Editing a nanobody against a Takifugu twinfilin-1-like protein

Target, a twinfilin-1-like protein from Takifugu, possibly a single domain: MFKGMDVPVGQELKDLFAKFFNGDKYGVIKITIQENELWAGSFKEFTESRDQDIESAVLPLLDDDASCYILYRLGFPGSGYYLWVYLCWVPVQISKGEKMMYLSSRAKLREEFGSGFIFREFNPETKEEVVSGFESILADWQRKNGRS

Starting nanobody, numbered sequentially rather than by an antibody scheme: QVQLQESGGGLVMTGGSLRLSCAVSGRSISRYVIAWFRQAPGKEREFVSGMNGSGSTTYSADSVKDRFTISRDKTKNTVYLQMNSLKPEDTAVYYCAAVALKVDFVPTDIELFLYWGQGTQVTVSS

The predicted pose of the binder on its target:
């Protein structure tokens, strides 16, 4: 069993997640592993307009030589909470060790964020895969909610 | 469990100086964006000055940026606010606040800050 492959979620991150759940302000959260811990990093406020566009909201947060997690807020579900897209960015340039560390920690982060709030997850290795994955997920989201 | 404790407040004459301290226990200050907020009587709590966890970025509100300087001492796990050329409008309770973010900027949104000290009173008399 690889001890370094199951990175714990710290209480500070859990507290921040509770804040994001209860607010409408932030629609994108970047999370990284630093010193064997999960850290919230960059985030983006959503207005109801073009700030949700993937090219402006997600792609600028993705480094070609570093992995991260992204939590992206889907629309407004009307029940007082949002559903989210959860991606694990594992670009082709990163080491095998870093890739395994991020992939192995996906489940714990999902559980601590709240698996019931995750609409879809995926693990893109290129920005083209990020865009095409989001396009497919957003189309599916819109179809299932019956709204344009 | 991270705890923040402010000290260094007091009564000072207009034009004087004070240095506030925010002692952090339980965790390294390098884990947090740490910022000072203040609340004057009858007003909302407002951002004053902050520093990211690496110490690479500081940011201060326009009303104080020429007079207040944020700094830290990692060996004492303490963040400081040097307040110079104090004015009566600087009179407030000053709070130290923290949030565990790895960022290269200083967020100023009060709602992001999850851990708060009890505050220290600064009174600037004419």
């Amino acid at each position: 069993m690889f001890k370094g492959m199951d990175v714990p979620v710290g209480q500070e991150l859990k507290d921040l997640f509770a804040k994001f759940f209860n607010g409408d302000k932030y629609g994108v959260i970047k999370i990284t592993i630093q010193e064997n811990e999960l850290w919230a990093g960059s985030f983006k406020e959503f207005t109801e307009s073009r700030d949700q566009d993937i090219e402006s909201a997600v792609l600028p947060l993705l480094d070609d030589d570093a992995s991260c997690y992204i939590l992206y807020r889907l629309g407004f579900p009307g029940s007082g909470y949002y559903l989210w897209v959860y991606l694990c960015w594992v670009p082709v340039q990163i080491s095998k060790g870093e890739k395994m560390m991020y992939l192995s920690s996906r489940a714990k982060l999902r559980e601590e964020f709240g698996s019931g709030f995750i609409f879809r997850e995926f693990n893109p290795e290129t920005k083209e895969e990020v865009v095409s994955g989001f396009e497919s997920i957003l189309a599916d989201w819109q179809r299932k909610n019956g709204r344009s | 469990q991270v705890q923040l404790q402010e000290s260094g407040g007091g009564l000072v004459m207009t034009g004087g100086s004070l240095r506030l301290s925010c002692a952090v226990s339980g965790r390294s200050i390098s884990r947090y964006v740490i910022a000072w907020f203040r609340q004057a009587p009858g007003k909302e709590r407002e951002f004053v000055s902050g520093m990211n966890g690496s110490g690479s970025t500081t940011y201060s509100a326009d009303s104080v940026k020429d007079r207040f300087t944020i700094s830290r001492d990692k060996t004492k796990n303490t963040v400081y606010l040097q307040m110079n050329s104090l004015k009566p409008e600087d009179t407030a309770v000053y709070y130290c606040a923290a949030v565990a973010l790895k960022v290269d900027f200083v967020p100023t949104d009060i709602e992001l800050f999850l851990y708060w000290g009890q505050g220290t009173q600064v009174t600037v008399s004419s």

The target site spans a helix bearing Glu12, Asp15, Leu16, Lys19 and Phe20, a loop with Lys25 and Tyr26, and strand residues between Gln34 and Phe43. The binder meets it through CDR1 and CDR3. Every structure and binding effect here is computed, not measured. Each mutant is made from the baseline, the best binder so far.

1. K102V/P107F/L112V edits CDR3. Binder Lys102 lies against target Gln34 and Trp39 and shares a backbone hydrogen bond with Ala40. Pro107 grazes target Phe43, and Leu112 sits against the target's aromatic cluster of Phe20, Tyr26 and Phe43. The edits are predicted to make the binder less potent than the baseline. Phe107 rests on target Phe43, but Val102 loses the backbone bond and Val112 reaches only target Tyr26, losses that probably outweigh the gain.

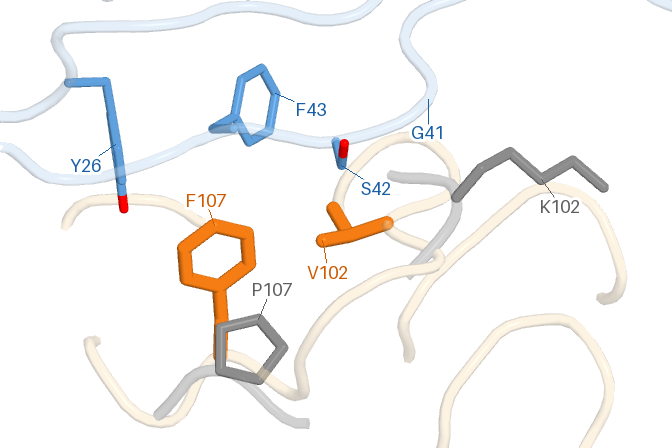
K102V/P107F near target Gly41, Ser42 and Phe43, with the old binder laid onto the new pose (old side chains gray, new ones orange, target residues blue). Dashes in these pictures mark polar contacts in a single prediction; the text follows the consensus of the predictions, so the two can differ.

2. R27H/F105I/L112W replaces CDR1's Arg27, which forms a salt bridge with target Glu12, along with Phe105, which leans on target Phe43, and Leu112 at the cluster. Predicted affinity declines sharply from the baseline. No reliable complex emerges, so contacts cannot explain why. Mostly neutral histidine may forfeit the salt bridge, or tryptophan may crowd the cluster.

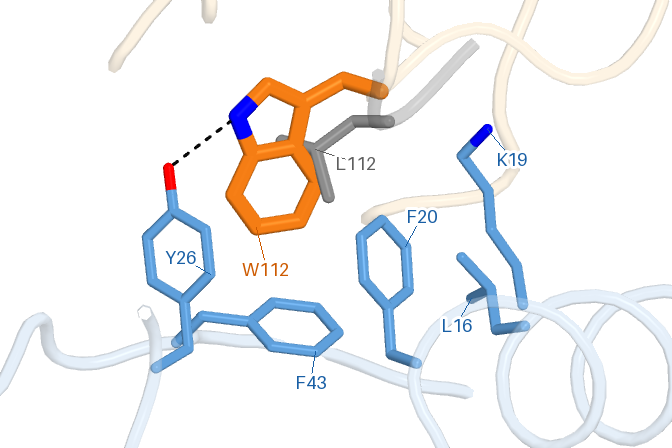
L112W beside target Phe20, Tyr26 and Phe43.

3. Y32L/D109E alters CDR1's Tyr32, hydrogen-bonded to target Glu12, and CDR3's Asp109, which pairs with target Lys25 and hydrogen-bonds to Tyr26. Relative to the baseline, modelled binding deteriorates greatly. The binder's placement is uncertain. Leucine lacks the aromatic ring and glutamate extends the charge outward, and either could be responsible.

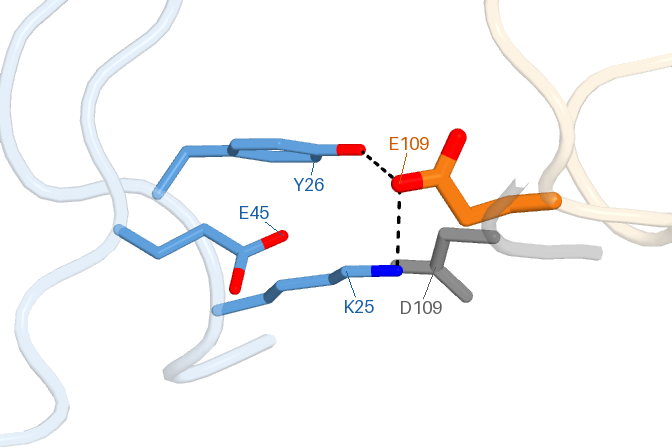
D109E beside target Lys25, Tyr26 and Glu45.

4. D109N/Y115K changes the partner of target Lys25 along with CDR3's Tyr115, which touches target Glu12 and hydrogen-bonds to Asp15. The pair is expected to impair binding severely. There is no dependable structure to inspect, but asparagine cannot form a salt bridge, and flexible lysine may be a poor substitute for a ring against the helix.

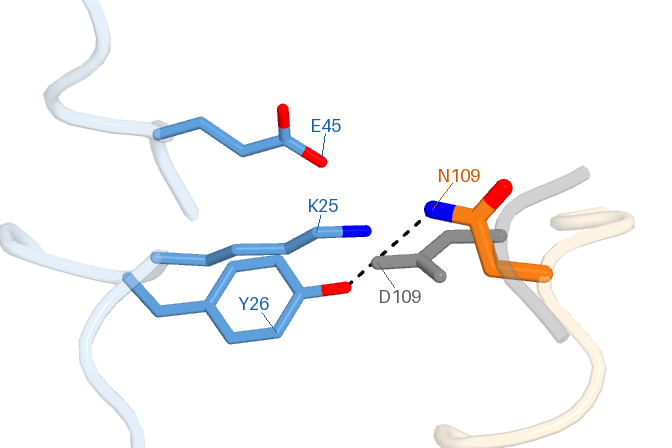
D109N with target Lys25, Tyr26 and Glu45.

5. F105V/L112Y/Y115H edits the binder's contacts with target Phe43, the whole cluster, and Glu12 and Asp15, respectively. In the prediction, this renders the binder far less potent. Its position is unresolved, though tyrosine at 112 may be too bulky for the space leucine fills.

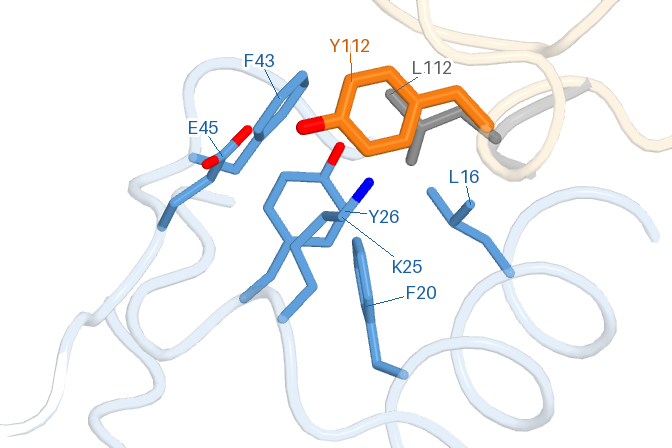
L112Y laid onto the baseline pose, near target Phe20, Tyr26 and Phe43.

6. I29L/I110L swaps one isoleucine in CDR1 and another in CDR3, neither in steady contact with the target. Computed affinity shows no real departure from the baseline. The leucines make no lasting contact either, which probably explains the indifference. The starting design remains the baseline.

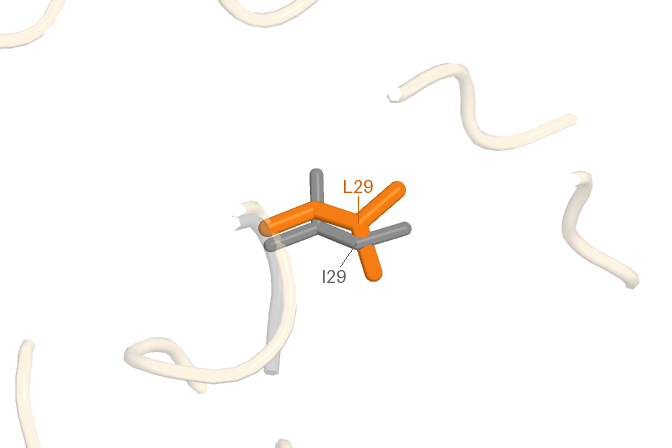
I29L, with no target residue close enough to draw.

7. R27W/V103R/L112W replaces the arginine paired with target Glu12, the valine resting on target Gly41, and the leucine at the cluster. Predicted binding deteriorates steeply against the baseline. No trustworthy arrangement is found, so a lost salt bridge and crowding at 103 or 112 remain only plausible causes.

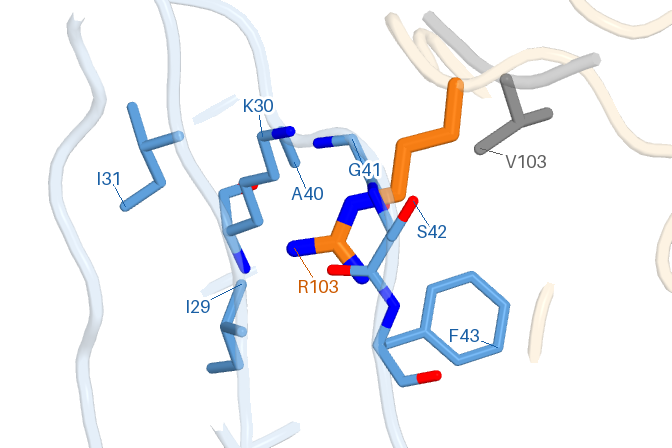
V103R laid onto the baseline pose, near target Ala40, Gly41, Ser42 and Phe43.

8. D109E/L112V lengthens the acid facing target Lys25 and Tyr26 and shortens the side chain at the cluster. These conservative edits deserve a look, because they greatly impair modelled binding. The complex is too uncertain to interpret, although valine may again fall short of the cluster, as in mutant 1.

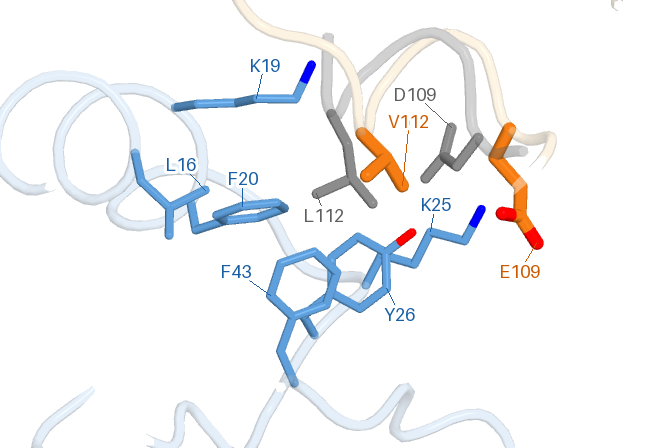
D109E/L112V near target Phe20, Lys25, Tyr26 and Phe43.

9. Y32R/A100S/E111W changes Tyr32, bonded to target Glu12; Ala100, tucked against target Glu12 and Trp39; and Glu111, which brushes target Lys19 and Lys25. The edits are expected to leave the binder much less potent. No convincing pose is available to explain this. A polar serine may suit the target's tryptophan poorly, but either larger replacement could also matter.

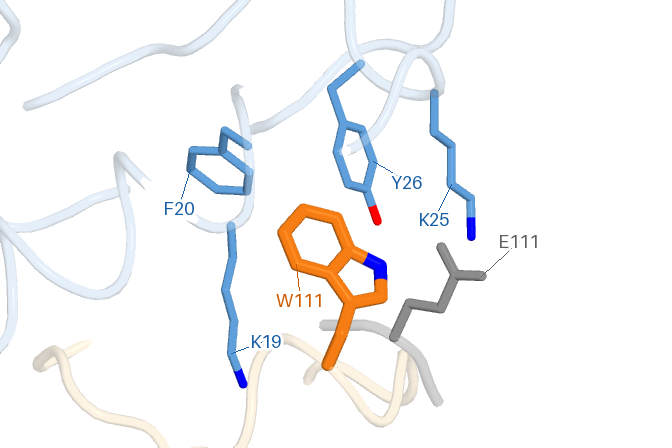
E111W near target Lys19, Phe20, Lys25 and Tyr26.

10. K102I/V103T/L112I edits Lys102, which meets target Gln34, Trp39 and Ala40, together with Val103 on target Gly41 and Leu112 at the cluster. Predicted affinity shows a large improvement, and this mutant becomes the baseline. Both isoleucines preserve their predecessors' contacts, including the backbone bond, while Thr103 only skims target Gly41 and Ser42. Binder Asp109 loses its bond to target Tyr26, but Arg27 gains a salt bridge with target Glu37 and packing against Glu12 and Trp39. Closer engagement of CDR1 may explain the gain, though no single edit can be credited.

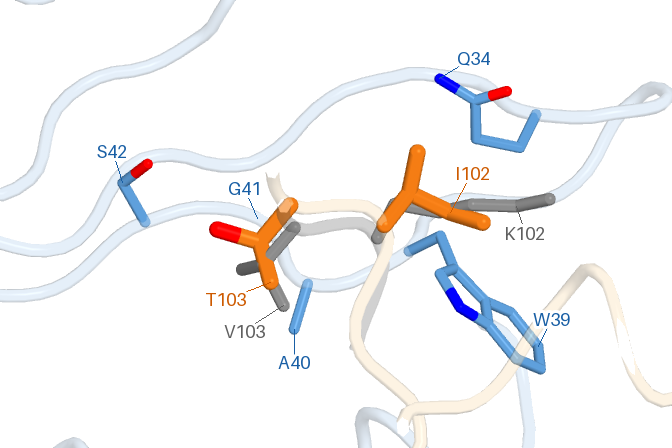
K102I/V103T along target Gln34, Trp39, Ala40, Gly41 and Ser42.

11. L101A/I102K trims Leu101, now against target Ala40 and Phe43, and restores lysine where Ile102 meets target Gln34, Trp39 and Ala40. Relative to the baseline, computed binding improves, and both edits carry forward. Ala101 still touches target Ala40, Lys102 retains the isoleucine's contacts while adding a hydrogen bond to target Gln34, and Ile112 now reaches target Leu16. The polar tip of lysine may help, or the smaller alanine may let the loop settle.

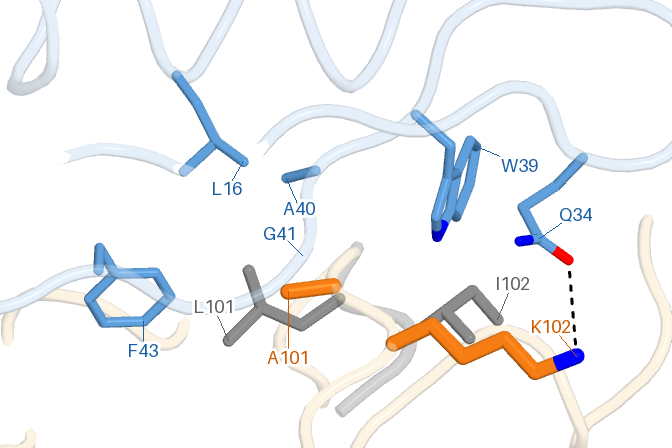
L101A/I102K near target Gln34, Trp39, Ala40 and Phe43.

12. F105Y/D109E/L114I changes Phe105, on target Ser42 and Phe43; Asp109, paired with target Lys25 but near the like-charged Glu45; and Leu114, which spans target Asp15, Leu16, Lys19 and Phe20. The combination is predicted to impair binding heavily. Tyr105 hydrogen-bonds to the backbone of target Phe43, and Glu109 keeps both the salt bridge and the acidic neighbour. However, Ile114 loses target Asp15 and Phe20, and Arg27 loses target Glu37 and Trp39. Isoleucine branches closer to the backbone and may fit the helix less well, at a cost that new contacts elsewhere apparently cannot repay.

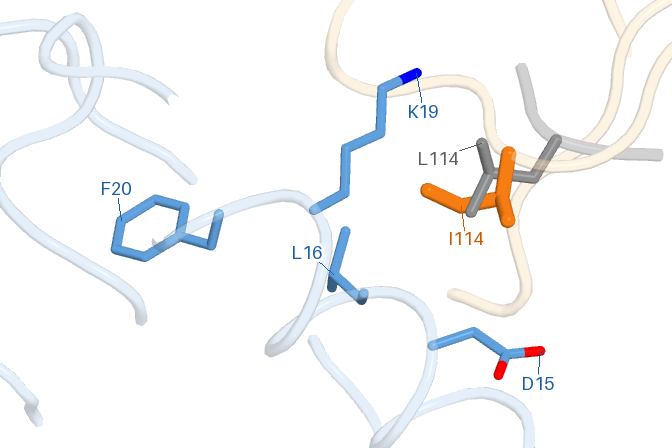
L114I against target Asp15, Leu16, Lys19 and Phe20.

13. A100Y/K102N/L114E replaces Ala100 beside target Glu12 and Trp39, Lys102 with its bonds to target Gln34 and Ala40, and Leu114 on the helix. These edits are predicted to render the binder far less potent. No clear binding mode results. Tyrosine may not fit at 100, and glutamate would bring negative charge to a partly hydrophobic patch beside target Asp15.

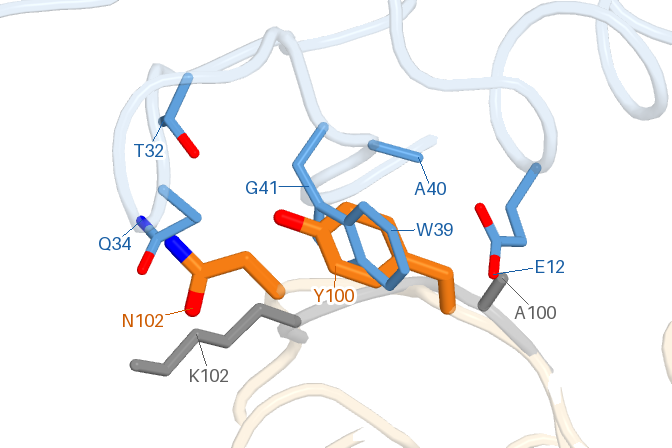
A100Y/K102N laid onto the baseline pose, near target Glu12, Gln34, Trp39 and Ala40.

14. Y32L/A100L/D104E edits Tyr32 and Ala100, both touching target Glu12 and Trp39, and Asp104, which just reaches target Ser42. Expected affinity falls far below the baseline. The new contacts cannot be established, but leucine, like tyrosine, may overfill the space at 100.

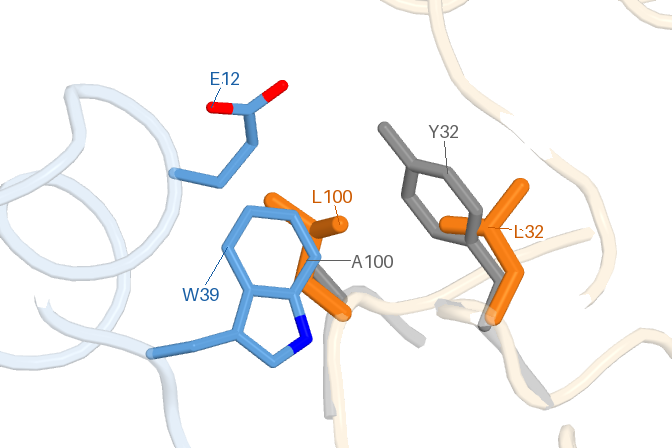
Y32L/A100L laid onto the baseline pose, beside target Glu12 and Trp39.

15. Y32H/F105L/I112L changes Tyr32 at target Glu12 and Trp39, Phe105 at target Ser42 and Phe43, and Ile112 at the cluster and target Leu16. Modelled binding improves on the baseline, and the edits are kept. His32 stays on target Trp39 without the Glu12 bond, Leu105 makes only glancing contact, and Leu112 holds the cluster but not Leu16. These thinner contacts do not explain the gain. It may arise elsewhere, as binder Thr103 now hydrogen-bonds to target Ser42, Arg31 touches target Glu35, and framework Gln1 meets target Glu12.

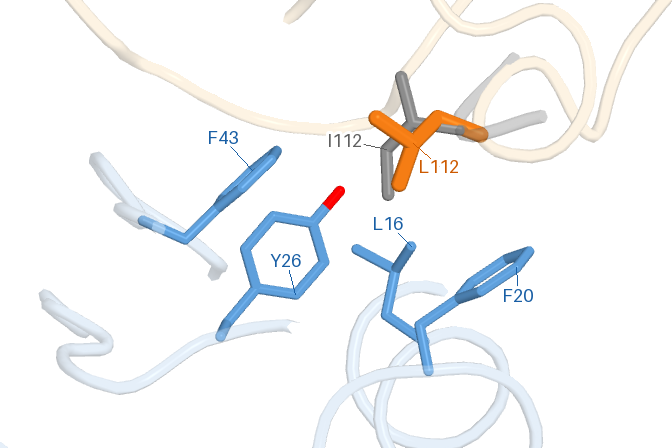
I112L among target Leu16, Phe20, Tyr26 and Phe43.

Mutant 15 is the best design overall and is predicted to bind far better than the start, in a confidently modelled complex. Its net edits are Y32H/L101A/V103T/F105L, since positions 102 and 112 return to their original residues.

Final sequence: QVQLQESGGGLVMTGGSLRLSCAVSGRSISRHVIAWFRQAPGKEREFVSGMNGSGSTTYSADSVKDRFTISRDKTKNTVYLQMNSLKPEDTAVYYCAAVAAKTDLVPTDIELFLYWGQGTQVTVSS

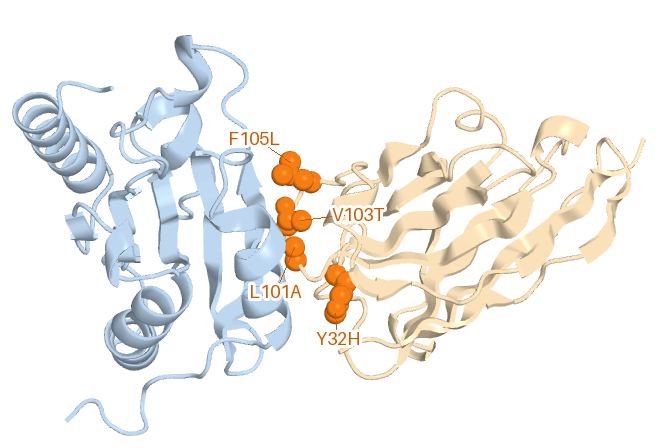
The final complex, with the target pale blue, the binder pale orange, and side chains that differ from the start as orange spheres.

For this target, the predictions favor medium-sized aliphatic side chains on the hydrophobic patch: leucine or isoleucine at binder position 112 against target Phe20, Tyr26 and Phe43, and leucine at 114 against the helix. Along the target strand, they favor alanine at 100 and 101, a residue at 102 that preserves the backbone bond to target Ala40, and threonine at 103 to bond with target Ser42. Around this core, they favor a ring at 32 against target Trp39 and complementary charges, with binder Arg27 and Arg31 facing target Glu12, Glu35 and Glu37, and binder Asp109 facing target Lys25.

The predictions disfavor valine or large aromatics at 112, anything larger than alanine at 100, and the replacements tried for binder Arg27, Asp109, Leu114 and Tyr115. Because every mutant combines edits, these preferences are inferences from patterns rather than isolated effects.